Designing a minibinder against a MarR-type helix-turn-helix protein

This site on an HTH MarR-type domain-containing protein mixes acidic and basic side chains, exposed backbone groups and small hydrophobic patches. A binder has to cover the greasy parts without stripping water from polar groups that it cannot then satisfy.

The target sequence: MNSRINTDSLAFLVSDCARLIRTAFERRILVAGLGLTAGEARTLMQVAAINGSRQLDIASRMGLEPMTVSAFLDKLQARGLIERQPDPLDRRAKRIVLSESAEAKLTQIDREVCEVERNATQGFDKDRQTQLHDALCAFRSNLQKAEAPAEVERELRPVD

The starting binder, 91 residues long: EHPLLRDLRELAENVGRMSRREIIRAVRRFARKARAHPDMRKLSPEDKRHFARQIRILARLEDKKTIRQNVRMFRVWLRLYFRHHGVDTGD

Structure prediction before any mutation:
Amino acid sequence: MNSRINTDSLAFLVSDCARLIRTAFERRILVAGLGLTAGEARTLMQVAAINGSRQLDIASRMGLEPMTVSAFLDKLQARGLIERQPDPLDRRAKRIVLSESAEAKLTQIDREVCEVERNATQGFDKDRQTQLHDALCAFRSNLQKAEAPAEVERELRPVD
Amino acid sequence: EHPLLRDLRELAENVGRMSRREIIRAVRRFARKARAHPDMRKLSPEDKRHFARQIRILARLEDKKTIRQNVRMFRVWLRLYFRHHGVDTGD
């Protein structure tokens, strides 16, 4: 058997699918005429996913440098789609909060995300979609655990 | 309209007429109802942490305009969550 790298291995397939989903999303955002770049749309989705969180939390979730996320947030704020508000749980921090005008924009973006997902899962029944979702969640959890030191993981433990 | 989404919409509409104590009670009642609702069983651990944090923030905010905005945007988050998990939002 040849010792060549298997580009259809699990790790490579996950990377390729992530790239392909990103490309499909970017094309749909461009065509949809929403007045946002794909980066701005992705950032707005992440703000919505953890609305009221700090910029560093958003950057961490996106896997991007804080300055890159800050630039996107500045553009979203200039468009009136987000606000920076004091954090009542930490007086020295600012929270990134969706503006009311963001609701309509997020609905439009969500439609494009759903279309990408529907196309990517064409031919799947419900059981297969659920199995894939659960497997990817476990895969992500295992990767996150391998990256976190025990002491850091203990400090990040959820607060009820 | 899904009952949890309706609850948040009504809270946002009524915030201006409510005392701070009434707002805190409504937020806590919503949290209890949501934790018991079968459509919330699919929350990831990260989503559960986010939910709990937003409830705490809503209970701590004092400015009613800010509270209304945060309740409306929490409703947006919940609607997106429901849509992604195939829950009928009724809107």

All structures and outcomes here are computed predictions, and none has been measured. Each mutant is made from, and compared with, the best design so far, which I call the baseline.

1. Engineered into the baseline, Arg53 to Gln and Asn70 to Phe are predicted to loosen binding. In the starting binder, Arg53 on helix 3 forms a salt bridge with target Asp87 and hydrogen-bonds to the backbone of target Gly52. Asn70 on helix 4 hydrogen-bonds to target Gln85 and Arg95. The mutant cannot be placed reliably, so its contacts are unknown. Gln lacks the charge and Phe lacks the polar group, so either change could be responsible.

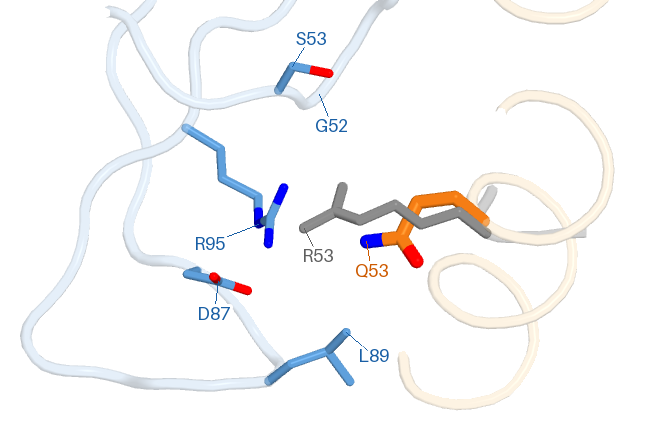
Binder Arg53 (gray) to Gln (orange), with target Gly52, Ser53, Asp87, Leu89 and Arg95 in blue. Dashes in these pictures mark polar contacts in a single prediction; the text follows the consensus of the predictions, so the two can differ.

2. With Lys42 to Tyr and Gln54 to Glu, the modelled association seems to hold. Binder position 42, in a loop, makes no consistent contact in either form. On helix 3, position 54 trades a hydrogen bond to the backbone of target Asn51 for a salt bridge with target Arg95. The trade may be even, or the two changes may offset each other. Neither is kept.

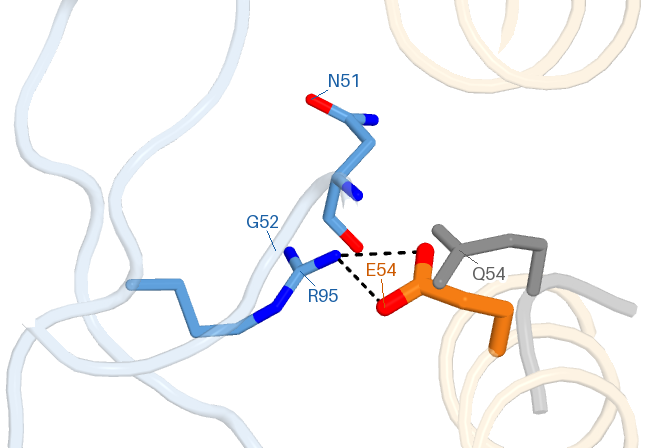
Binder Gln54 to Glu, with target Asn51, Gly52 and Arg95.

3. For Gln54 to His and Phe74 to Asn, the prediction is a neutral result. His54 retains the backbone hydrogen bond to target Asn51 and lies against that residue and Gly52. Asn74 on helix 4 hydrogen-bonds to the same Asn51, which Phe only grazed. New polar contacts may merely repay the cost of displacing water. The baseline stays.

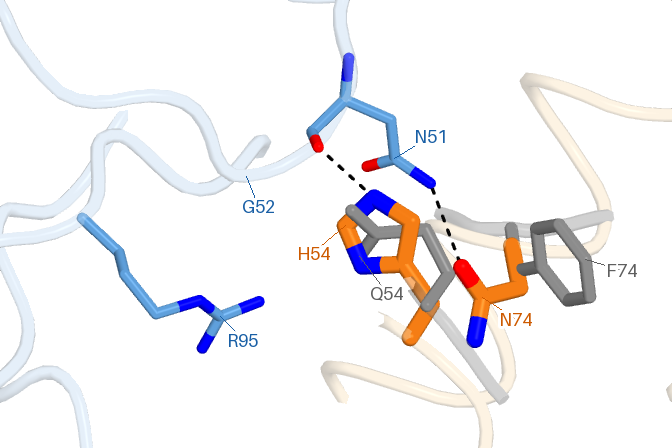
Binder Gln54 to His and Phe74 to Asn, with target Asn51, Gly52 and Arg95.

4. In the mutant carrying Leu61 to Ala and Tyr81 to Val, predicted binding is diminished. Leu61, in the loop after helix 3, rests on target Pro88, while Tyr81 on helix 4 has no regular target partner. No dependable complex emerges for the mutant. The smaller side chains could lose hydrophobic contact or unsettle the binder's own fold, and both are dropped.

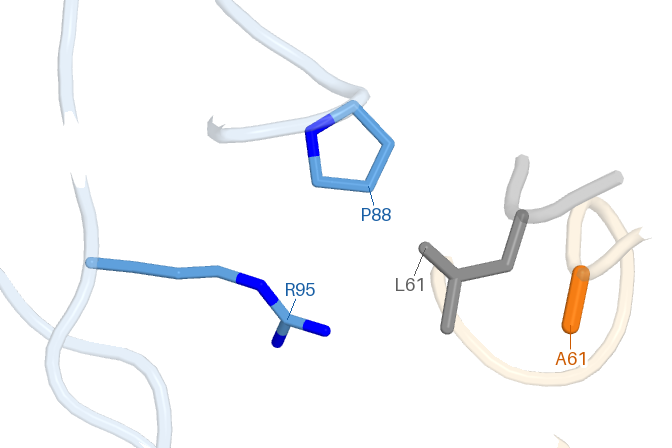
Binder Leu61 to Ala, with target Pro88 and Arg95.

5. Under Glu62 to Gly, computed binding is preserved. This binder loop position has no lasting contact with the target before or after, so its charge seems dispensable. The change is not carried forward.

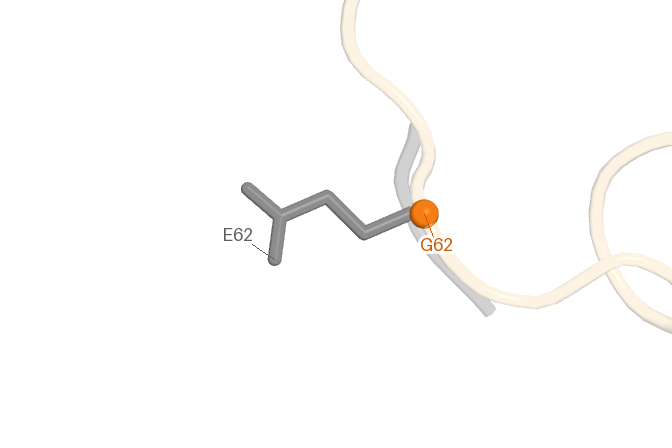
Binder Glu62 to Gly, with no target residue near enough to draw.

6. Given Gln54 to Leu and Asn70 to Glu, the mutant is expected to roughly equal the baseline. Leu54 cannot hydrogen-bond through its side chain and only brushes target Asn51, although binder His50 picks up a bond to that backbone. Glu70 replaces hydrogen bonds to target Gln85 and Arg95 with a salt bridge to Arg95, and binder Gln69 also loses its bond to Gln85. Gains and losses plausibly cancel, and the baseline is unchanged.

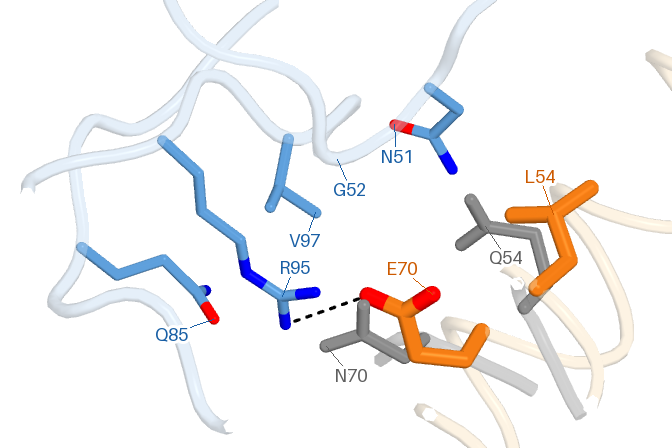
Binder Asn70 to Glu and Gln54 to Leu, with target Asn51, Gly52, Gln85, Arg95 and Val97.

7. Built into the baseline, His50 to Asn and Thr66 to Ser are predicted to preserve binding. His50 on helix 3 lies against target Ile50 and Asn51, whereas Asn keeps the Ile50 contact and hydrogen-bonds to the backbone of target Ala49. On helix 4, Ser66 gives up a marginal contact with target Gln85. Little seems to be at stake in either swap, and neither is retained.

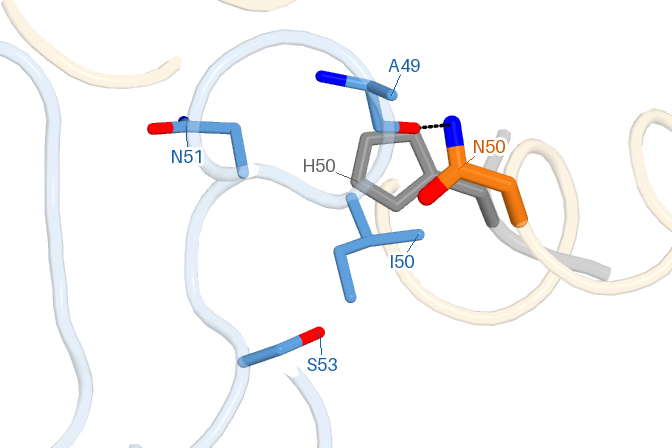
Binder His50 to Asn, with target Ala49, Ile50, Asn51 and Ser53.

8. With Thr66 to Gln and Asn70 to Asp, the modelled association seems to improve. The longer Gln66 hydrogen-bonds to target Gln85, and Asp70 forms a salt bridge with target Arg95. Meanwhile, binder Gln69 loses its bonds to target Gln85 and the Leu98 backbone, and binder Ile57 comes off Arg95. A plausible reading is that the two target residues once shared by Asn70 now each have a suitable partner, though neither change is tested alone. This mutant becomes the baseline.

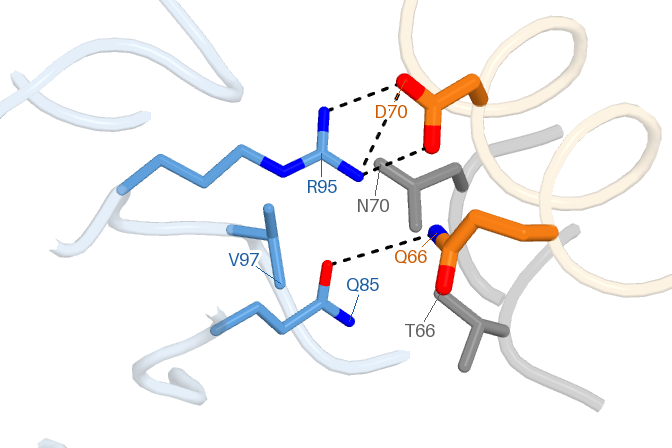
Binder Asn70 to Asp and Thr66 to Gln, with target Gln85, Arg95 and Val97.

9. For Arg35 to Leu and Gln54 to Glu, the prediction is a setback. Position 35 on helix 2 has no consistent target contact either way. Position 54 already only skims target Asn51, and this time Glu makes no salt bridge with target Arg95, perhaps because binder Asp70 now claims it. Binder Gln66 also loses its bond to target Gln85. An effect of Leu35 cannot be excluded, and both changes are discarded.

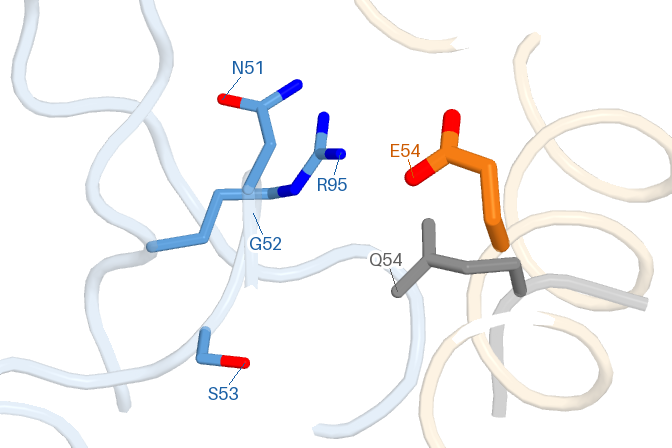
Binder Gln54 to Glu, with target Asn51, Gly52, Ser53 and Arg95.

10. In the mutant with His50 to Tyr and His85 to Asp, predicted binding is enhanced. Tyr50 sits against target Ile50 and adds a hydrogen bond to the backbone of target Asn51, so a ring with a polar tip seems to suit this loop. On helix 4, position 85 loses a faint contact with target His133. The binder also shifts, losing contacts made by its Val76 and Trp77, which makes credit harder to assign. Both changes enter the baseline.

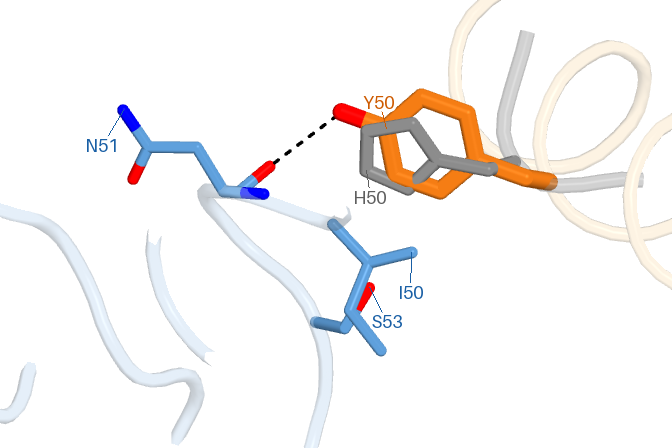
Binder His50 to Tyr, with target Ile50, Asn51 and Ser53.

11. Under Gln66 to Ser, computed binding is severely impaired. In this baseline's model, Gln66 only grazes target Gln85 and Arg95, and Ser has no stable contact. Ser is probably too short to reach those strands, although such light contacts do not explain so large a loss. Gln66 stays.

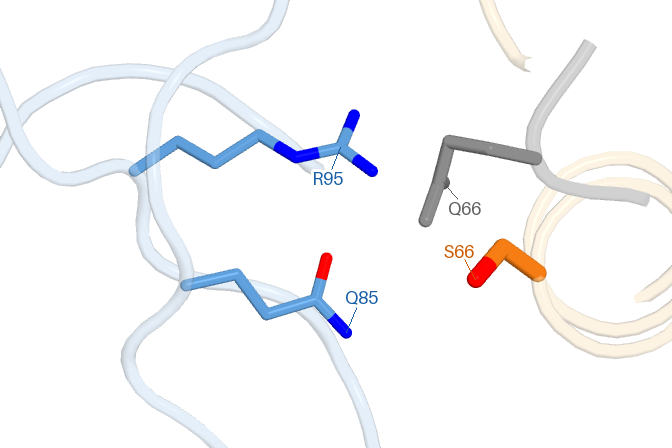
Binder Gln66 to Ser, with target Gln85 and Arg95.

12. Given Tyr50 to Gln and Asp70 to Glu, the mutant is expected to fall far short of the baseline. Gln50 still meets target Ile50 and the Asn51 backbone, and Glu70 still pairs with target Arg95, so the contacts leave the drop unexplained. Losing the ring's broad surface, or having to immobilize more flexible side chains, may be costly. Neither change is kept.

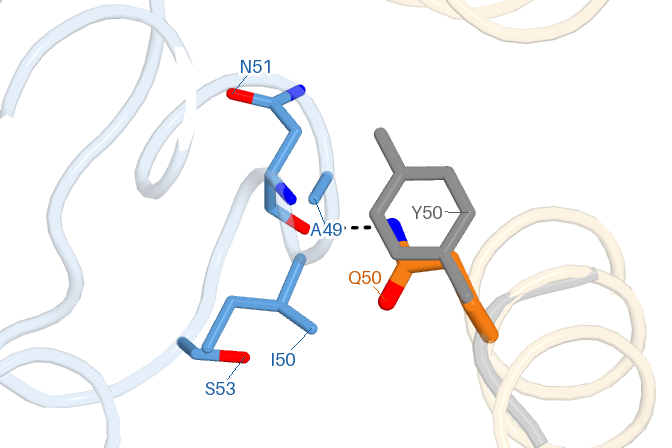
Binder Tyr50 to Gln, with the old binder overlaid on the new pose beside target Ala49, Ile50, Asn51 and Ser53.

13. Introduced into the baseline, Arg56 to Ala and His84 to Trp are predicted to loosen binding greatly. Arg56 on helix 3 leans on target Leu89, a contact that Ala loses. His84 on helix 4 lightly touches target His133, while Trp finds no steady partner, and the binder shifts. Lost packing, added bulk or both could be to blame. The baseline stands.

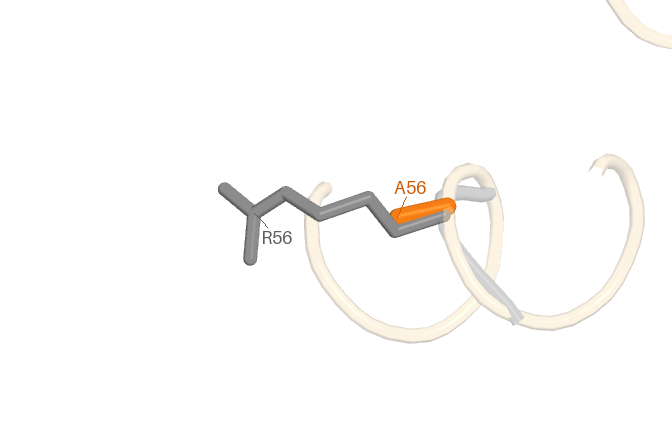
Binder Arg56 to Ala, with the old binder overlaid on the new pose and no target residue near enough to draw.

14. With Lys48 to Leu and Leu61 to Tyr, the modelled association seems to deteriorate sharply. In the baseline, Lys48 on helix 3 just reaches target Leu156, and Leu61 rests on target Pro88. The mutant has no trustworthy placement. Tyr may fit poorly where Leu sat, but Leu48 could also contribute, and both are rejected.

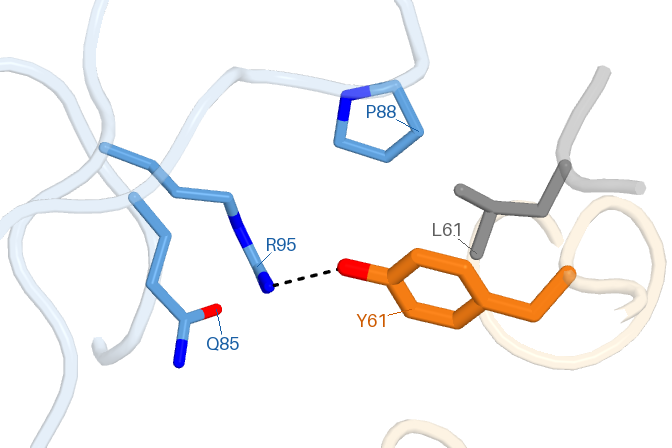
Binder Leu61 to Tyr, with target Gln85, Pro88 and Arg95.

15. For Lys42 to Tyr alone, the prediction is an improvement. The binder's loop Lys has no consistent contact, and Tyr only brushes target Lys145, which hardly explains the gain. Removing a positive charge near that lysine may help. In mutant 2, the accompanying Glu54 or the different background may have hidden the benefit. Tyr42 is kept.

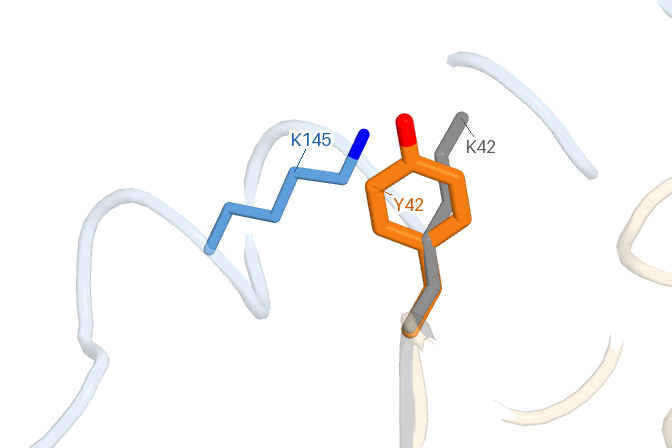
Binder Lys42 to Tyr, with the old binder overlaid on the new pose beside target Lys145.

The best design overall is mutant 15, which combines Lys42 to Tyr, His50 to Tyr, Thr66 to Gln, Asn70 to Asp and His85 to Asp. It is predicted to bind far better than the start, with a confidently modelled interface.

Its sequence: EHPLLRDLRELAENVGRMSRREIIRAVRRFARKARAHPDMRYLSPEDKRYFARQIRILARLEDKKQIRQDVRMFRVWLRLYFRHDGVDTGD

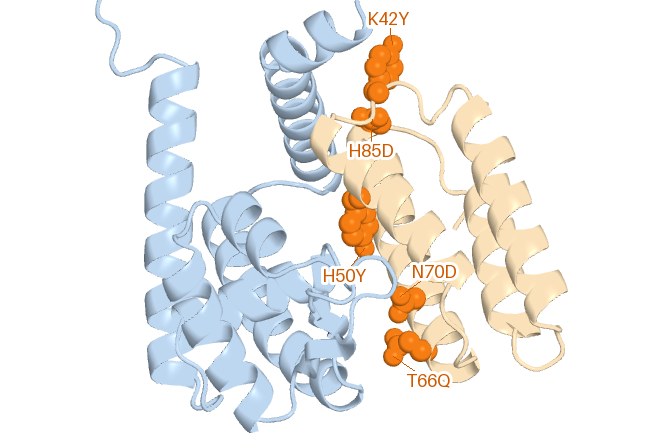
The final complex, with the target pale blue, the binder pale orange and the side chains that differ from the start as orange spheres.

On the binder's helix 4, the predictions favor a long amide at 66 for target Gln85 and a short acid at 70 for target Arg95. Around them, binder Lys65 pairs with target Glu100, Met73 covers target Ala48, Asn51 and Leu98, and His84 meets target Cys137 and Arg140.

On helix 3, they favor a hydrogen-bonding aromatic at 50 against target Ile50 and Asn51, Arg53 for target Asp87 and the Gly52 backbone, and enough aliphatic surface at 56, 57 and 60 to cover the target's Pro88 and Leu89 patch. In the binder's loops, they favor Tyr at 42 and leaving Leu61 alone.

The clearest thing to avoid is shortening Gln66 to Ser once Asp70 is in place. Replacing Tyr50, Arg53, Arg56 or Leu61, putting a large aromatic at 70 or 84, lengthening Asp70 to Glu, and adding Glu54 alongside Asp70 also look unfavorable in the predictions, though each of those warnings rests on paired changes.